Designing a minibinder against ribosomal protein L10

The target, 50S ribosomal protein L10 from a Treponema endosymbiont of Eucomonympha sp.: MQSVKIEAIASVKSMLAEYTDFIFVDYRGVTVAQITELRKQLSGKNCVFKVIKNNFARIAFQKLNISTVSDFLRGPTAVALSKEETNETAKILYDFAKEAPALGIKGGYVANEVYDSAKLDTFSKLPSKKQLVAMIMSTINAPIQKIAAILQLYVDKKTAEGGSAIVV

The starting binder: DELIDEMEDQIDYIDREERVVERLMRRLERAQREGGFPELRAFIRIAKIDRRILRRMKRILRRFIRDERRSQ

Predicted starting complex, target first:
Amino acid sequence: MQSVKIEAIASVKSMLAEYTDFIFVDYRGVTVAQITELRKQLSGKNCVFKVIKNNFARIAFQKLNISTVSDFLRGPTAVALSKEETNETAKILYDFAKEAPALGIKGGYVANEVYDSAKLDTFSKLPSKKQLVAMIMSTINAPIQKIAAILQLYVDKKTAEGGSAIVV
Amino acid sequence: DELIDEMEDQIDYIDREERVVERLMRRLERAQREGGFPELRAFIRIAKIDRRILRRMKRILRRFIRDERRSQ
């Protein structure tokens, strides 16, 4: 009995160690069909949804030096495991809760910080880090290329008018 | 002429890009006030720099248009 519990806790720790971010939910009243659909949506983002015995999860998180999530591990608890783009994982969960109101989002552990439900909701609406970098780079790069084309046109026009070469 | 028209088209394009950056910046600033996401500070700062660059590009193009009109 004790060795089975030790092995189960070690298995949970090993699984949790592969991920950096965790979202805790109450799944009471959510149907098996709904949970199956949620798992499908999360797997599309390389996220895993697991029901874990609270005592095993608490000990496993403590062994990972994460002791601040114990309040989320009260009552029936499932955990969404995420590595990257956790704002999108949160968005999937909040959108799913609109269709399945029994899904209760308790909070999360994101970027080594505890998020309450309100902060996690705000986070779910933000662009990811990758999206932010891409958006900013797009708004800079395209104008630079177009201005270079206009400067060449201007130089060509002034060279034709005055016979002067403009050397860069 | 065709050069002035092209420069005005690019000012309009840069205006649209500036509005995208401003909407992004406002969205991030709101989230920062409401939720305290410290990593957003760097992105907000970069977005402000991006907006400043776009505004300077427009000022440069407007100056070229003004100078070109005077030479005609």
């Amino acid at each position: 009995m004790q060795s089975v519990k030790i092995e189960a806790i070690a298995s949970v720790k090993s699984m949790l160690a592969e991920y950096t971010d965790f979202i805790f939910v109450d799944y009471r009243g959510v149907t098996v069909a709904q949970i199956t659909e949620l798992r499908k949506q999360l797997s599309g983002k390389n996220c895993v949804f697991k029901v874990i015995k609270n005592n095993f999860a608490r000990i496993a998180f403590q062994k990972l030096n994460i002791s601040t999530v114990s309040d989320f591990l009260r009552g029936p608890t499932a955990v969404a495991l995420s590595k990257e783009e956790t704002n999108e994982t949160a968005k999937i969960l909040y959108d799913f809760a609109k269709e399945a109101p029994a899904l209760g989002i308790k909070g999360g552990y994101v970027a080594n910080e505890v998020y309450d439900s309100a902060k996690l909701d705000t986070f779910s609406k933000l662009p990811s880090k990758k999206q932010l970098v891409a958006m900013i780079m797009s708004t800079i790069n395209a104008p630079i290329q177009k201005i270079a084309a206009i400067l060449q046109l201007y130089v060509d026009k002034k060279t034709a008018e005055g016979g002067s070469a403009i050397v860069v | 002429d065709e050069l002035i028209d092209e420069m005005e088209d690019q000012i309009d394009y840069i205006d649209r890009e500036e509005r995208v950056v401003e909407r992004l910046m406002r969205r991030l600033e709101r989230a920062q006030r409401e939720g305290g996401f410290p990593e957003l500070r760097a992105f907000i700062r970069i977005a402000k720099i991006d907006r400043r660059i776009l505004r300077r590009m427009k000022r440069i193009l407007r100056r070229f248009i003004r100078d070109e009109r005077r030479s005609q």

The site is a mostly helical stretch of the target, running from Y115 and F123 past L132, I136 and P143 to I150 and Y154, with lysines along the way. The 72-residue binder lays two helices against it, joined by a loop carrying F37. Every residue numbered above 100 here belongs to the target, and the rest to the binder. All structures and binding outcomes come from computation rather than measurement.

The first step is M7K/E68A, and the takeaway is that predicted binding deteriorates. M7 lies against target I150, and E68 forms a salt bridge with K157. The mutant cannot be placed reliably, so either burying a charge or losing the bridge could be responsible.

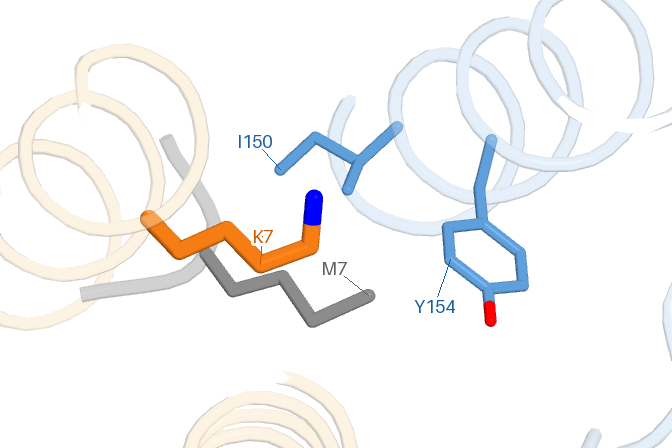
M7K beside target I150 and Y154, with the old side chain gray, the new one orange and target residues blue. Dashes in these pictures mark polar contacts in a single prediction; the description keeps to bonds found in a majority of the models.

There is reason to expect that L54M makes binding weaker. L54, in the second helix, rests on target P143, and with methionine the binder's position becomes uncertain. A longer, more flexible chain may fit the proline less well.

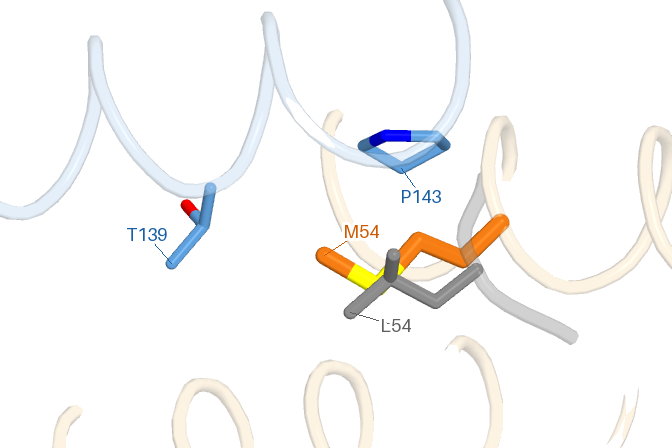
L54M with target T139 and P143.

With D50S/F64Y, the binder appears to bind about as tightly in the model. Serine keeps the aspartate's contact with target I140 but drops its hydrogen bond to T139, and F43 loses V133. Y64 only grazes L151, where F64 had no lasting partner. The hydrogen bond looks dispensable, unless the tyrosine compensates.

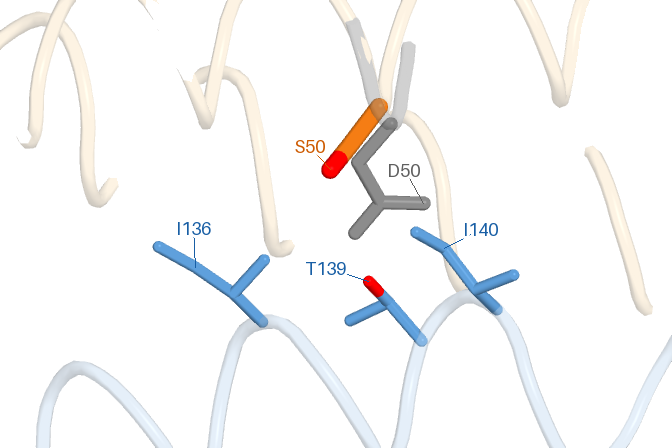
D50S with target I136, T139 and I140.

Swapped into the running best, V21L/R27E leaves predicted binding about the same. L21 loosens the contact with target T139, and E27 gives up the arginine's hold on P127 and the K125 backbone. Y13 also loses K146, while F43 gains I136, which may offset the losses.

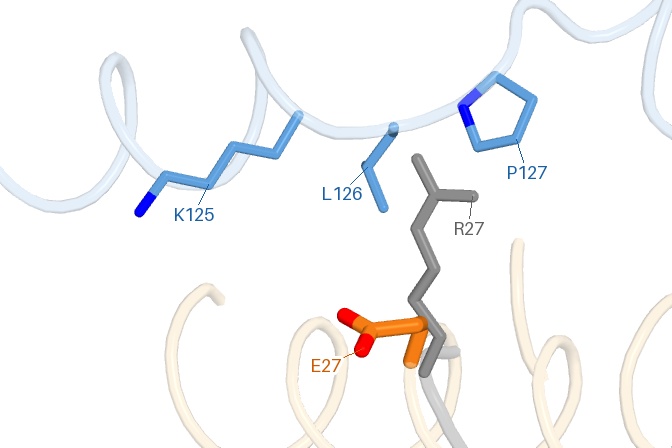
R27E with target K125, L126 and P127.

Here's the takeaway for Y13R/L54V: computed binding deteriorates. The Y13 ring covers target A142, P143 and K146, and L54 meets P143 from the other helix. No dependable complex emerges. Both mutations plausibly uncover the proline, and arginine brings positive charge near K146, but their effects cannot be separated.

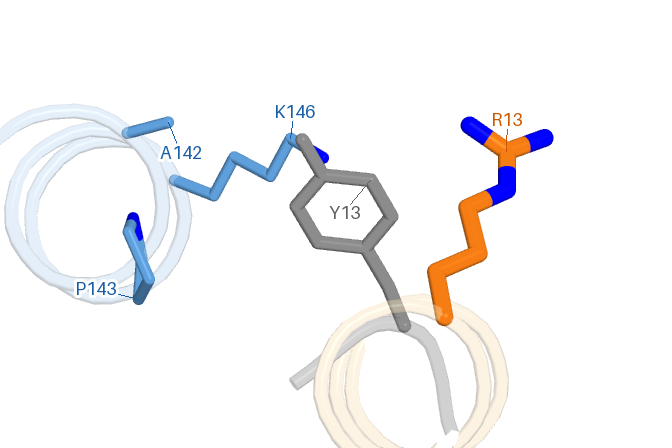
Y13R with target A142, P143 and K146.

We can expect R63A to make binding neither stronger nor weaker. Neither side chain engages the target consistently. The distant G36 loses its backbone hydrogen bond to K119, at no apparent cost.

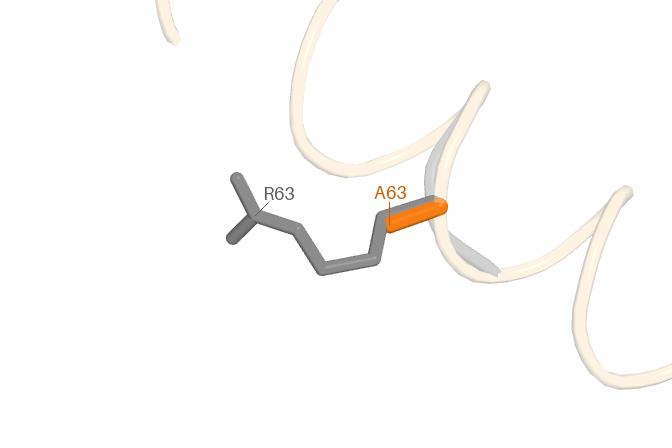
R63A, with no target residue close enough to draw.

With L24I/E34Y, the modelled binder appears to bind less tightly. L24, in the first helix, sits against target L132 and M135, whereas E34 only brushes T122. The new arrangement is unresolved. Isoleucine's branch near the backbone could spoil the fit, though the bulky tyrosine is also a suspect.

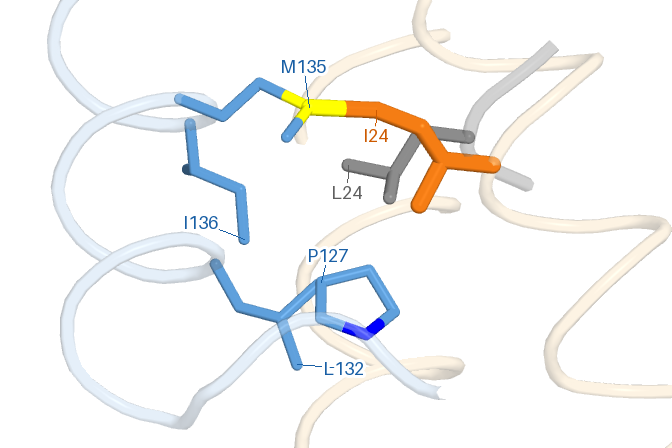
L24I with target P127, L132, M135 and I136.

Swapped into the running best, F64L boosts predicted binding. Leucine settles against target Y154, where phenylalanine found no steady partner. E6 gains I150 and L61 gains I147, although L3 loses L153. The smaller side chain probably lets this end of the binder seat more closely. F64L is carried forward.

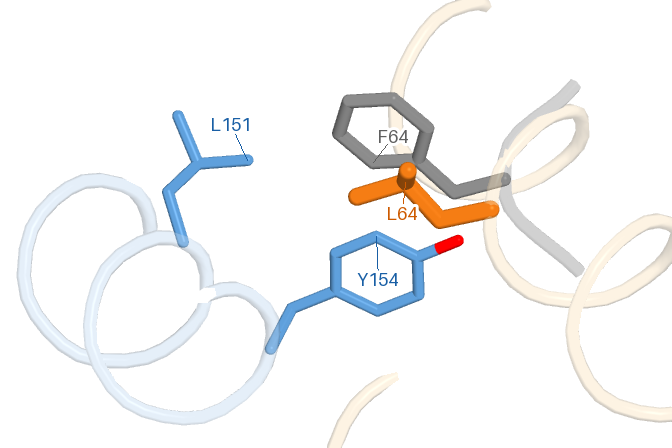
F64L with target L151 and Y154.

For L24F/L64F, the takeaway is that predicted binding deteriorates sharply, with no trustworthy placement. Restoring F64 undoes the mutation that brought the Y154 contact, and a ring at 24 may crowd target L132 and M135. How much each costs is unclear.

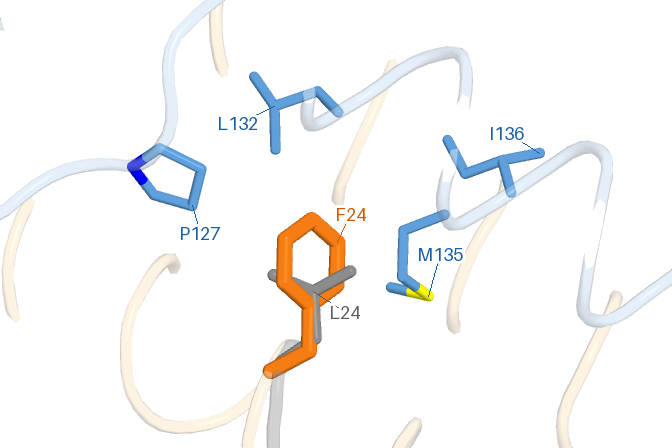
L24F with target P127, L132, M135 and I136.

There is reason to expect that F37I/F43Y makes binding much weaker. F37 nestles among target Y115, K119, T122, F123 and L126, while F43 lies on K129, L132 and V133. The model cannot settle on a complex. Isoleucine may underfill the first site, or the tyrosine hydroxyl may sit badly in the second.

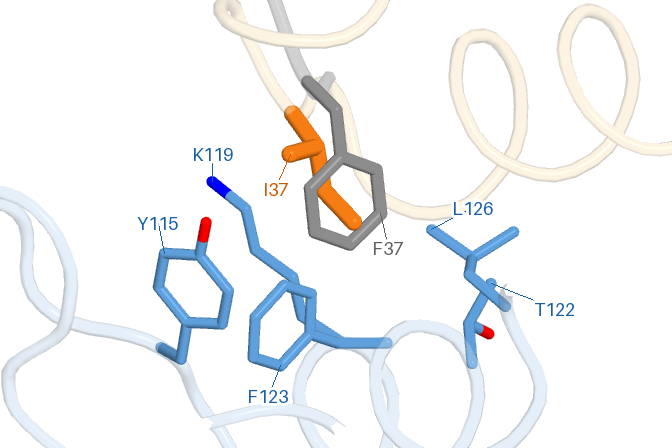
F37I with target Y115, K119, T122, F123 and L126.

With E68F, the binder appears to bind less tightly in the prediction. In the running best, E68 forms salt bridges to target K157 and K158, despite the nearby E161. Phenylalanine touches both lysines and Y154 but cannot pair with a charge, and E6 loses I150. Charge pairing seems worth more here than nonpolar surface.

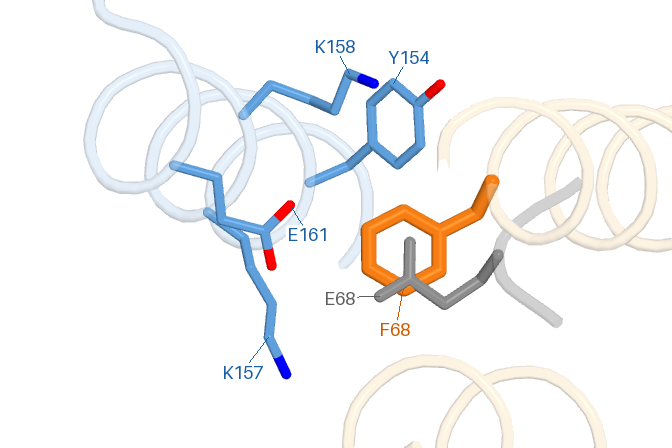
E68F with target Y154, K157, K158 and E161.

Introduced into the running best, L3A/E34G severely impairs computed binding. L3 leans on target Y154, but alanine only skims L153, and L61 loses I150. Position 34 has no stable contact either way, though glycine could destabilize the end of the first helix. Either mutation may contribute.

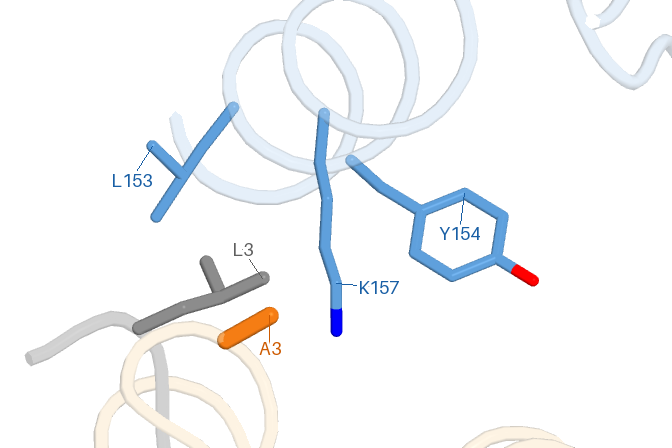
L3A with target L153, Y154 and K157.

Here's the takeaway for L64E: predicted binding falls steeply. A carboxylate replaces the leucine against target Y154, and the binder no longer docks convincingly. The likely cost is stripping water from a charge in a nonpolar spot.

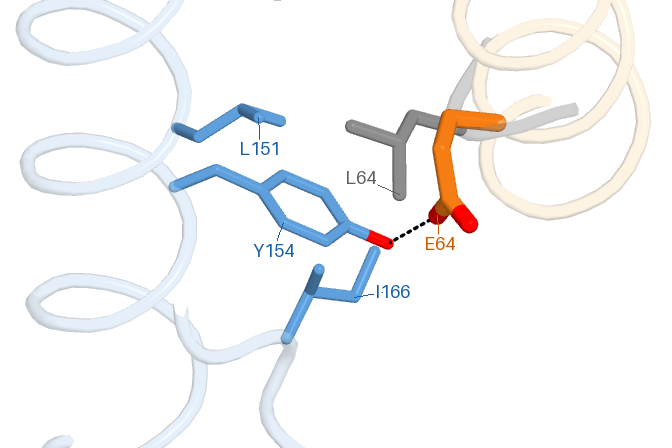
L64E with target L151, Y154 and I166.

We can expect F37Y to make binding much weaker. Only a hydroxyl is added to the loop's ring, yet the pose becomes unreliable. This suggests that the pocket around target Y115, F123 and L126 lacks either room or a partner for it.

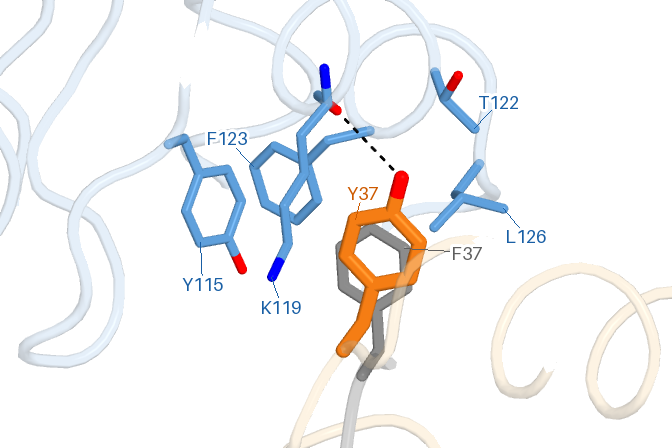
F37Y with target Y115, K119, T122, F123 and L126.

With I14M/S71T, the modelled binder appears to bind less tightly. M14 makes fuller contact with target P143 than isoleucine did, and T71, like serine, hardly reaches K158. These contacts do not explain the decline.

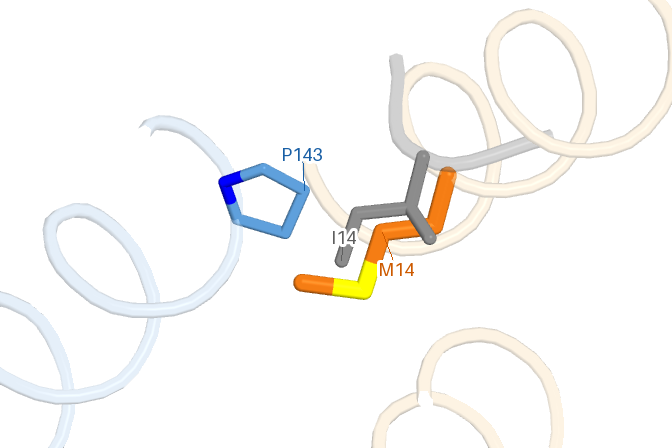
I14M with target P143.

Swapped into the running best, Q10L/D50N boosts predicted binding. L10 in the binder keeps the glutamine's contacts with target K146 and I150 and adds I147. N50 trades T139 and I140 for a hydrogen bond to the I136 backbone, which an amide can donate and a carboxylate cannot. F43 gains I136 and L54 gains I140, while E6 and L61 lose I150 and L24 loses L132. Neither mutation can be credited alone, and both are kept.

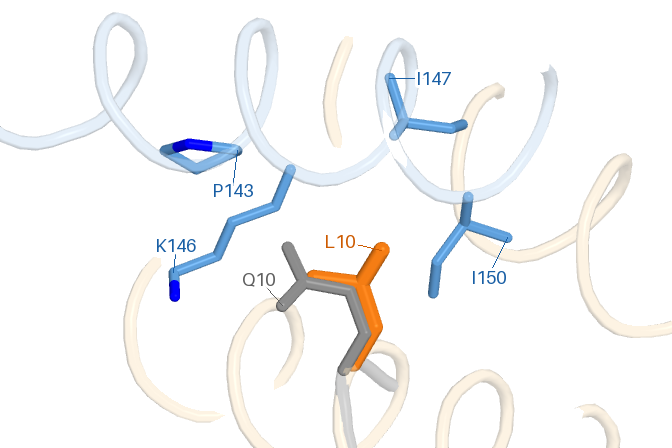
Q10L with target P143, K146, I147 and I150.

The takeaway for N50V is that computed binding deteriorates. Valine touches target I140 but cannot hydrogen bond to the I136 backbone. F43 also loses V133 and I136, and L54 loses I140, so the asparagine may help position this stretch of helix.

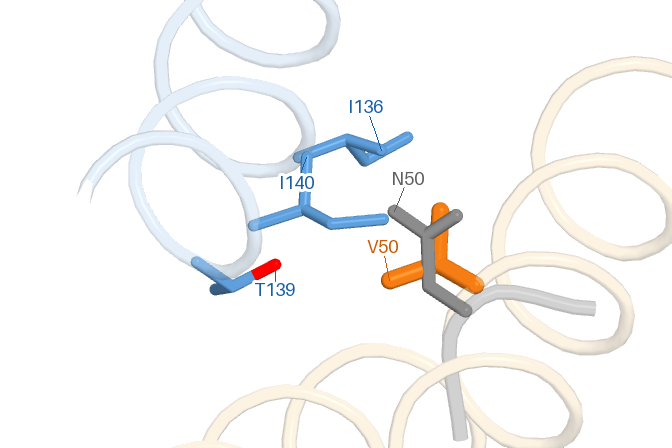
N50V with target I136, T139 and I140.

There is reason to expect that F37Y/L54F makes binding much weaker. The hydroxyl returns to the loop pocket, a ring replaces the leucine on target I140 and P143, and the placement is again doubtful. F37Y was very costly alone, so this says little about L54F.

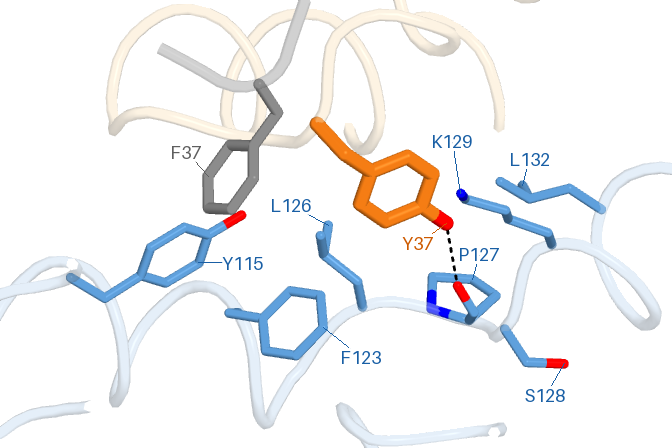
F37Y with target Y115, F123, L126, P127, S128, K129 and L132.

With G35E/E39F, the binder appears to bind more tightly in the model. E35 retains the glycine's backbone hydrogen bond to target K119 and adds side-chain contact with K119 and T122, despite approaching the like-charged D116. F39 reaches F123 and K129, where glutamate had no lasting contact. Together they plausibly broaden the patch around F37, and both are kept.

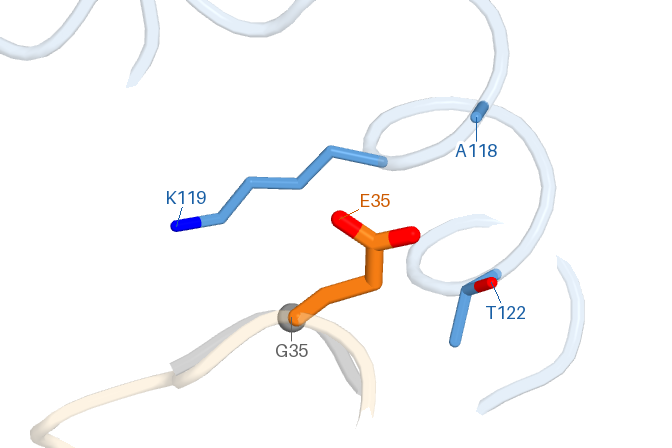
G35E with target A118, K119 and T122.

The best design overall carries Q10L/G35E/E39F/D50N/F64L. It has a confidently modelled interface and is predicted to bind far better than the start.

Its sequence: DELIDEMEDLIDYIDREERVVERLMRRLERAQREEGFPFLRAFIRIAKINRRILRRMKRILRRLIRDERRSQ

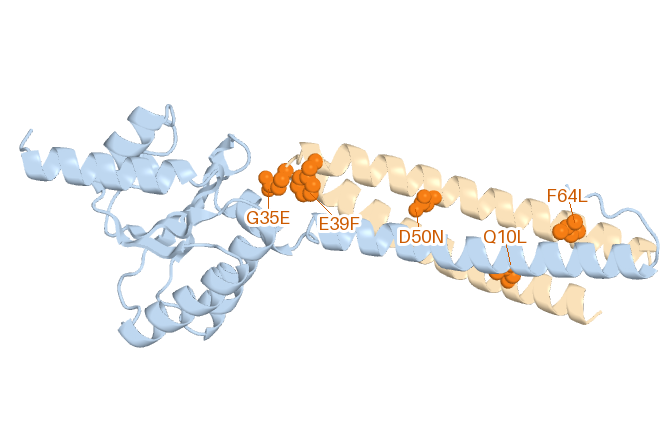
The final complex, with the target pale blue, the binder pale orange and side chains that differ from the start as orange spheres.

The predictions favor a long nonpolar face with a few well-placed polar groups. At the loop end, they favor phenylalanine at binder position 37, in the pocket by target Y115, F123 and L126, with F39 and E35, tested only together, alongside. Through the middle, L24, F43 and Y13 cover the target from L132 to P143, though the evidence for each comes from paired mutations. Leucine is preferred to methionine at 54, and asparagine to valine at 50, where it bonds to the I136 backbone. At the far end, the predictions favor nonpolar side chains at 3, 7 and 10, again from paired mutations, leucine at 64 against Y154, and glutamate at 68 for K157 and K158. They argue against a hydroxyl on the ring at 37, an acid or phenylalanine at 64, and trading the salt bridges at 68 for an aromatic ring.